Side-chain swaps in a nanobody designed against a Bacteroides AAA-type ATPase domain protein

Target sequence: MKTKKILILGRQGVGKTQLANLLSKALGIPITEEVECLGKLPNEEGIYTSNSIPIEVANVGLPQGFMLIHIN

Starting nanobody: QVQLQESGGGLVQAGGSLRLSCAASGRTFSDFSYGWYRQAPGKEREFVATIYPSGRTEYADSVKGRFTISRDNAKNTVYLQMNSLKPEDTAVYYCAALRIYFFPNIIILDSDDVYWGQGTQVTVSS

In silico complex, binder last:
């Protein structure tokens, strides 16, 4: 698992913040919530959450070095 | 590694049909999701259709009822049947393969597990 850059997608209320908090604590990296588009993802270590990026867009547009987690 | 080669593009009159093929080689075909994306000149690439390893499909609203994605695991090939073509469907069509890890309620994808073909041109004349 690449542990430096993680994008968590899902609808509001599916547990994104809970997962982000667990990963942030385990990995020692910060959280940025409510990222609106892939182009706003910085090239920096962190956990990023979004409820507005379509999964089909994120699947193919994920920046290099990122891992995508999609919670249904 | 996965290598993808699209074929079946061409020039067709409005109302016509085309079938695109995407031949996949390399690692195991059956574990991947496949999608079709298209890009018209001066526009951003847009989602067209996806098919998951389970056989479930998703479509963009603009193509629902006209386009059908399918896969043939024996031939390692994904198809896009395009019917009732419109001039607005004119674009370069790209096949993408995505290795997605499925867990209950969670999907995981690494950016290194996305592969693209080179594209095939579809031109629909009025």
């Amino acid at each position: 698992m690449k542990t430096k850059k993680i994008l968590i997608l899902g609808r509001q209320g599916v547990g994104k913040t809970q997962l982000a908090n667990l990963l942030s604590k385990a990995l020692g990296i910060p959280i940025t919530e409510e990222v609106e588009c892939l182009g706003k993802l910085p090239n920096e270590e962190g956990i990023y959450t979004s409820n507005s990026i379509p999964i089909e867009v994120a699947n193919v547009g994920l920046p290099q070095g990122f891992m995508l987690i999609h919670i249904n | 590694q996965v290598q993808l080669q699209e074929s079946g593009g061409g020039l067709v009159q409005a109302g016509g049909s085309l079938r695109l093929s995407c031949a996949a080689s390399g690692r195991t075909f059956s574990d991947f999701s496949y999608g079709w994306y298209r890009q018209a000149p001066g526009k951003e690439r847009e989602f067209v259709a996806t098919i998951y390893p389970s056989g479930r499909t998703e479509y963009a609203d603009s193509v629902k009822g006209r386009f059908t994605i399918s896969r043939d695991n024996a031939k390692n090939t994904v198809y896009l049947q395009m019917n009732s073509l419109k001039p607005e469907d004119t674009a370069v069509y790209y096949c993408a393969a995505l290795r997605i890890y499925f867990f209950p309620n969670i999907i995981i994808l690494d950016s290194d597990d996305v592969y693209w073909g080179q594209g095939t041109q579809v031109t629909v004349s009025s």

The target is an ATPase AAA-type core domain-containing protein from Bacteroides. Its site comprises a strand running from F66 to I71, a helix bearing E56, N59 and V60, and nearby loop residues, including K2, L62 and the terminal N72. In the starting design, the nanobody's CDR3 loop pairs with the strand through backbone hydrogen bonds, while framework residues Y37, F47 and W116 rest against the helix. Numbering is sequential along each chain and follows no antibody scheme. All structures, and all gains, losses and ties in binding, are computed rather than measured. Each mutant carries one swap in the nanobody and is made from, and compared with, the best design so far.

The first mutant, L109Q, replaces a CDR3 leucine that lies against target N59 and L68 and shares a backbone hydrogen bond with L68. By the model's reckoning, it is a weaker binder than the starting design. No reliable bound arrangement emerges, so its contacts are unknown. Leucine bridges the helix and the strand, and a polar amide is probably a poor substitute in that sheltered space.

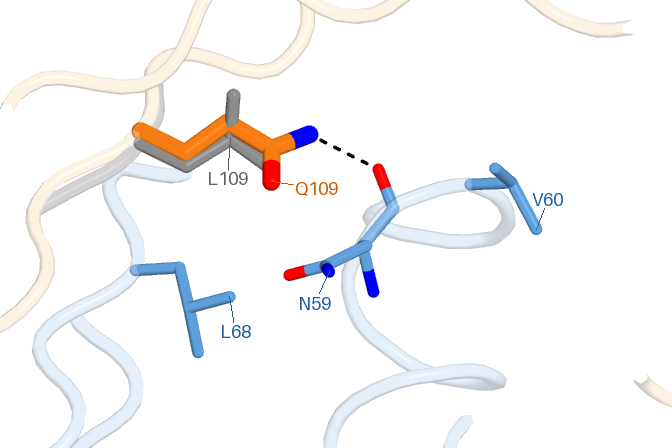
L109Q beside target N59, V60 and L68, with the old side chain in gray, the new one in orange and target residues in blue. The close-ups each come from a single predicted structure, whose polar contacts are dashed; the text goes by what most predictions agree on, which may be fewer bonds.

S111L alters a CDR3 serine that sits against target L62 and hydrogen-bonds to the backbone of G65 and F66. Compared with the starting design, the swap is predicted to reduce affinity for the target. The mutant cannot be placed with confidence. Leucine has no hydroxyl to offer the target backbone and may also be too bulky here.

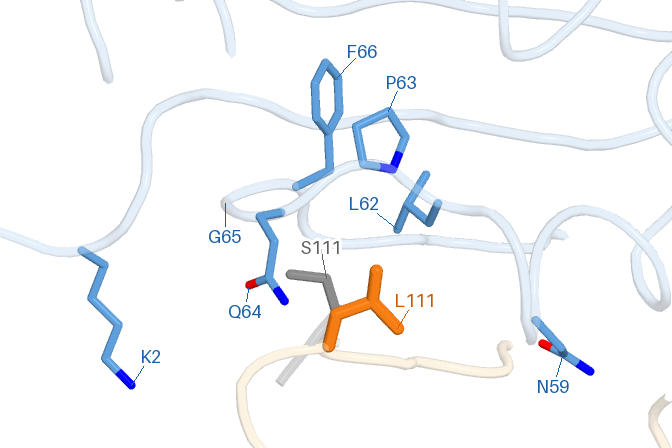
S111L with target K2, N59 and L62 through F66.

V114S changes a valine late in CDR3 that touches V60 on the target helix. The computed verdict is reduced binding. The model settles on no clear complex, plausibly because the small, polar serine cannot replace the contact between two hydrophobic side chains.

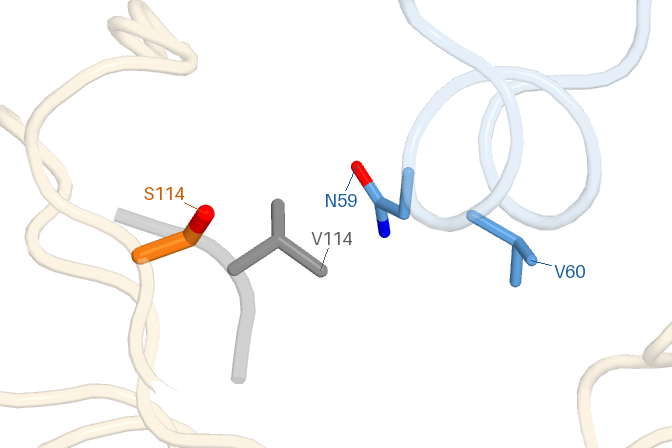
V114S near target N59 and V60.

V114N exchanges the same valine, the neighbor of target V60, for a larger polar residue. The model rates this mutant a weaker binder than the starting design. Its position on the target is again uncertain. Since serine and asparagine differ in size yet both lose ground, nonpolar character seems to be what this position needs.

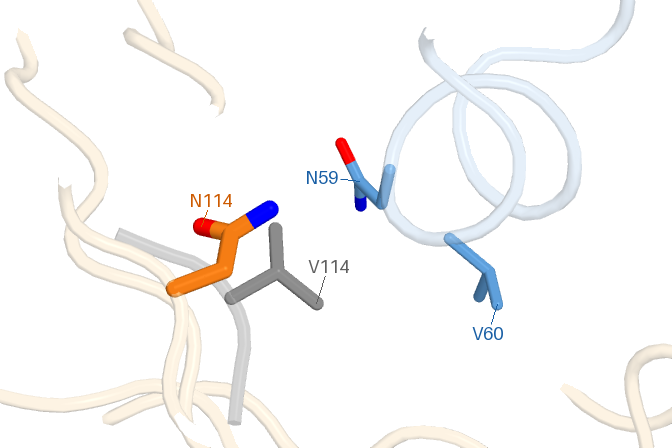
V114N near target N59 and V60.

I106R puts a positive charge in place of a CDR3 isoleucine that only grazes target I69 and H70. Relative to the starting design, it is predicted to lower affinity. No dependable complex results, and the faint original contacts do not explain the loss. One possibility is that the beta-branched isoleucine helps keep this stretch extended for strand pairing.

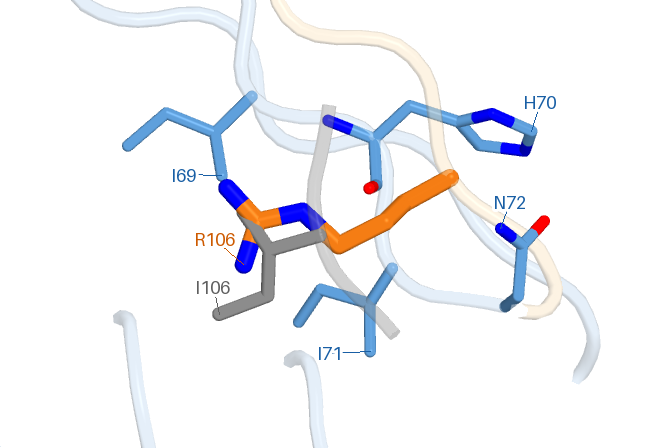
I106R overlaid on the earlier design's pose, with target I69, H70, I71 and N72.

S111N returns to the serine that meets target L62 and the backbone of G65 and F66, this time with an amide. The predicted outcome is weaker binding. The mutant has no well-defined binding mode. Asparagine can form hydrogen bonds and leucine's side chain cannot, but both are larger than serine, which suggests that space is tight.

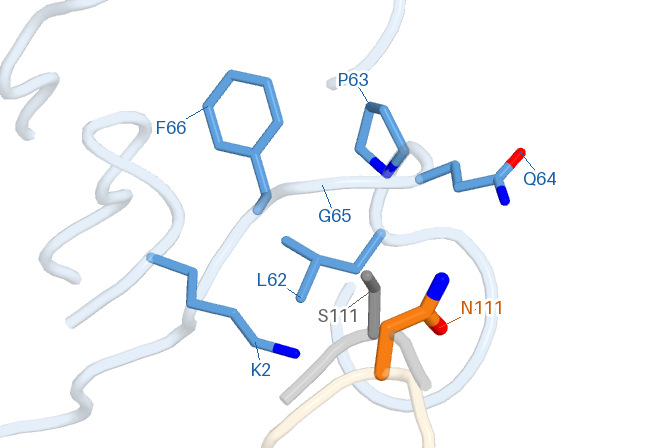
S111N with target K2 and L62 through F66.

L98I swaps a leucine at the base of CDR3, in contact with target N59 and V60, for its isomer. By the model's estimate, the mutant binds more weakly than the starting design, which remains the best design so far. Its placement is unresolved. Size and hydrophobicity hardly change, so shape is the likely cause: isoleucine branches closer to the backbone and may fit less well against the helix.

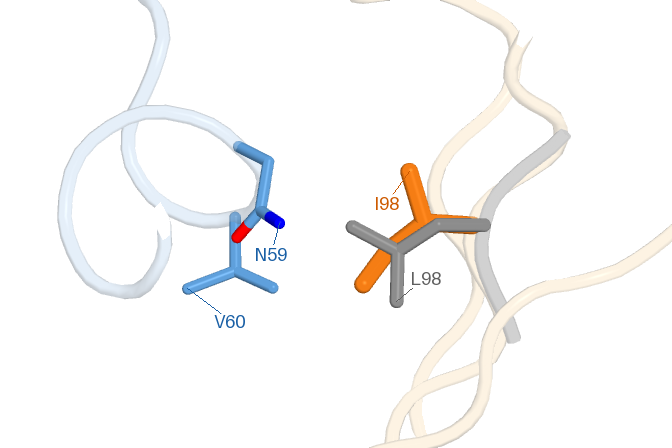
L98I beside target N59 and V60.

N105R replaces a CDR3 asparagine whose backbone hydrogen-bonds to that of target N72. Compared with the starting design, it is predicted to enhance affinity, and the mutant becomes the best design so far. Arginine keeps the backbone pairing and adds a side-chain hydrogen bond to the backbone of N72. Its reach and hydrogen-bond donors probably help secure this end of the paired strands, and its charge may suit the carboxyl end of the target chain as modelled.

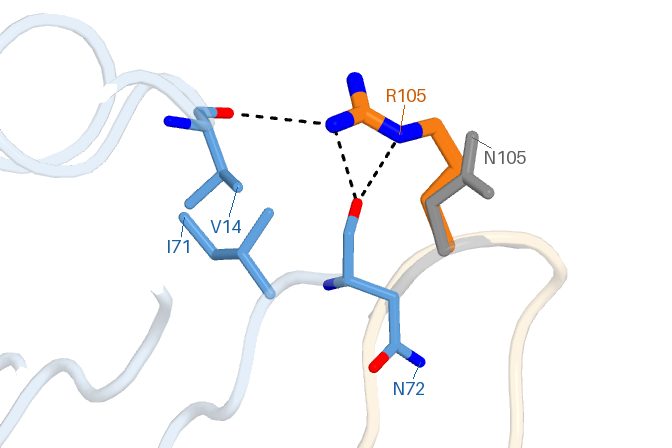
N105R with target V14, I71 and N72.

With R105 carried forward, D110N removes the charge from a CDR3 aspartate that forms a salt bridge with target K2. The model's verdict is essentially unchanged binding, and the swap is not kept. Asparagine only brushes target T3, L62, F66 and M67. This salt bridge apparently contributes little, perhaps because nanobody D112 also pairs with the same lysine.

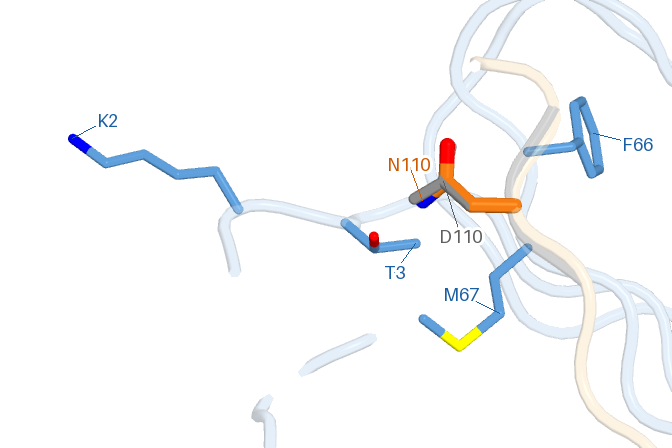
D110N with target K2, T3, F66 and M67.

D112N makes the same exchange at that other CDR3 aspartate, also salt-bridged to target K2. In the model, this mutant is a weaker binder than the best design so far. Asparagine gives up the salt bridge and hydrogen-bonds to target Q64 instead. The neutral bond seems not to compensate, implying that charge matters more at position 112 than at 110.

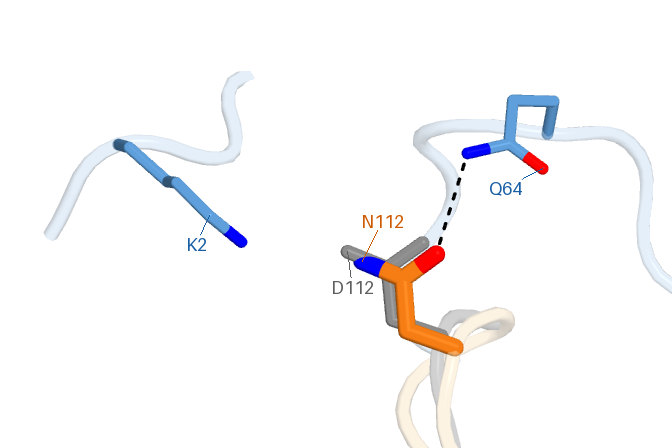
D112N with target K2 and Q64.

D110P introduces proline at position 110, in place of the aspartate paired with target K2. Against the best design so far, it is predicted to reduce affinity sharply. No credible complex is obtained. Loss of charge is an unlikely explanation, since asparagine is tolerated. More probably, proline's ring distorts the backbone between nanobody L109 and S111, both of which hydrogen-bond to the target strand.

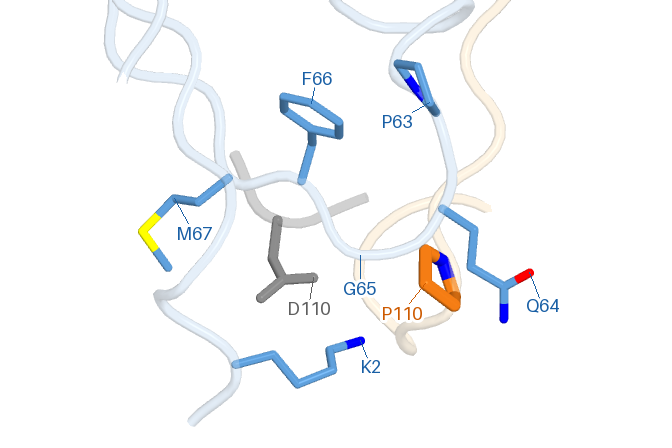
D110P overlaid on the earlier design's pose, with target K2 and P63 through M67.

R105S shortens the arginine that engages target N72 through both its backbone and its side chain. The computed verdict is greatly reduced binding. The model cannot place this mutant reliably. Serine is polar but probably too short to reach the target backbone as arginine does.

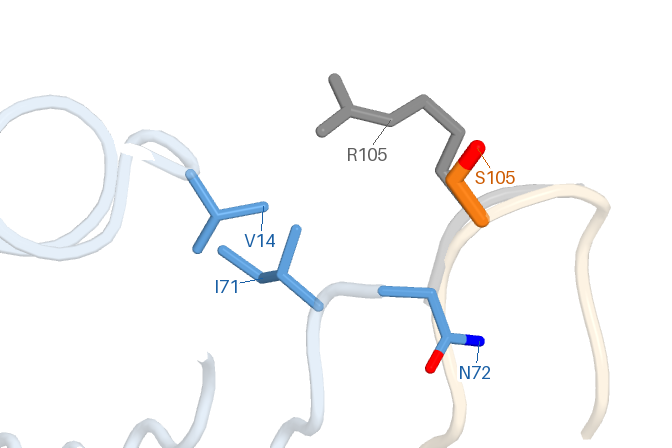
R105S with target V14, I71 and N72.

R99K exchanges one basic residue for another early in CDR3, where the arginine has no lasting contact with the target. By the model's reckoning, the mutant is a stronger binder than the best design so far, and K99 is carried forward with R105. Lysine makes no consistent contact either, so the contacts do not explain the gain. An indirect effect on the loop's conformation is possible.

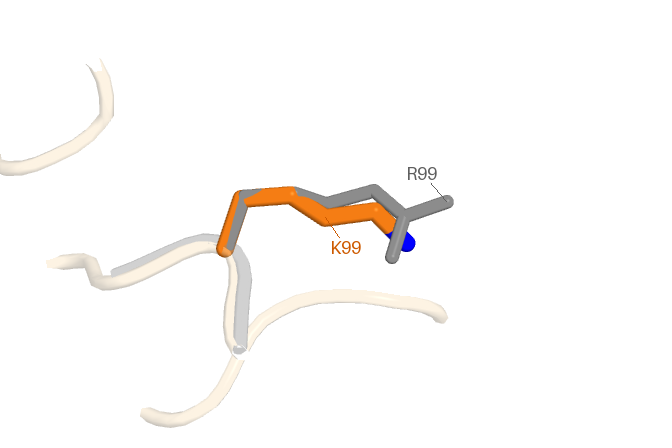
R99K, with no target residue close enough to be drawn.

D110N is next made in the design carrying K99 and R105, where the aspartate only lightly touches target K2, L62, F66 and M67. The swap is predicted to leave affinity about the same, and D110 stays. Asparagine retains glancing contact with target F66 and M67. A neutral result in both backgrounds supports the view that this charge is dispensable.

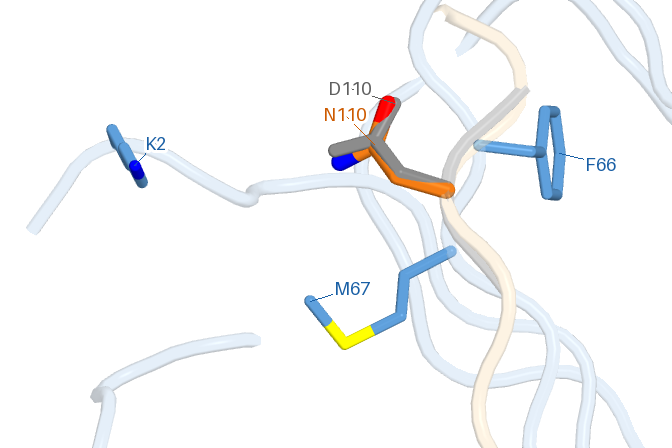
D110N with target K2, F66 and M67.

R105L places a hydrophobic residue at position 105, where arginine now hydrogen-bonds to the backbone of target V14 as well as N72. The predicted result is much weaker binding. No trustworthy bound structure is found. Taken with asparagine and serine, leucine suggests that neither polarity nor bulk is enough, and that arginine is favored for some combination of length, charge and hydrogen bonding.

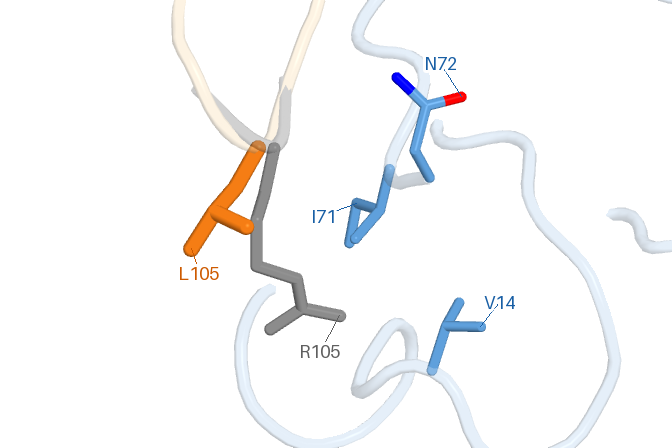
R105L with target V14, I71 and N72.

I107Q replaces a CDR3 isoleucine that rests on target I55 and H70 and pairs with the backbone of H70. The model judges the mutant a stronger binder than the best design so far, and the swap is kept. Glutamine preserves the backbone bond but not the side-chain packing. Elsewhere, nanobody Y52 gains a hydrogen bond to target E56, while nanobody L98 loses its contact with target V60. The benefit may therefore come from a small shift in how the nanobody sits on the helix.

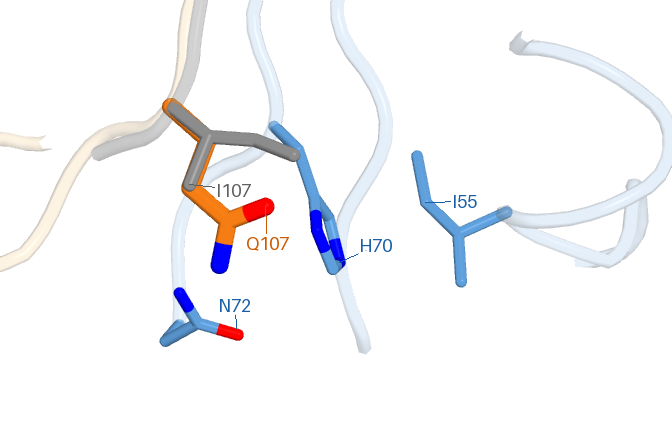
I107Q with target I55, H70 and N72.

The best design overall combines R99K, N105R and I107Q. It is predicted to bind far better than the starting design, and its interface is modelled with confidence.

Final nanobody: QVQLQESGGGLVQAGGSLRLSCAASGRTFSDFSYGWYRQAPGKEREFVATIYPSGRTEYADSVKGRFTISRDNAKNTVYLQMNSLKPEDTAVYYCAALKIYFFPRIQILDSDDVYWGQGTQVTVSS

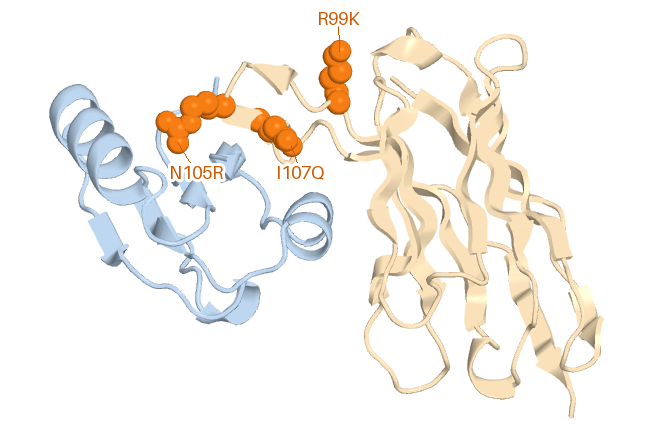
The whole final complex, with the target in pale blue, the nanobody in pale orange and the side chains changed by R99K, N105R and I107Q as orange spheres.

Against this target, the predictions favor a CDR3 that runs along the exposed strand, with binder positions 105, 107, 109 and 111 pairing with the backbone of target N72, H70, L68 and F66. Among the side chains tried, they prefer arginine at 105 to reach the backbone of target V14 and N72, hydrophobic leucine at 109, and a small, hydrogen-bonding serine at 111. Glutamine at 107 and lysine at 99 are also favored, apparently for indirect reasons. Facing target K2, an acidic residue is preferred at 112, whereas 110 accepts a neutral amide.

At the target helix, the predictions favor leucine at binder position 98 and a nonpolar valine at 114. Binder Y37, F47 and W116 add packing there, and T50 and Y52 hydrogen-bond to target E56, although no swap tests these residues. The changes most strongly disfavored are proline at 110 and serine or leucine at 105. The predictions also argue against polar residues at 109 or 114, larger ones at 111, isoleucine at 98, arginine at 106 and loss of the charge at 112.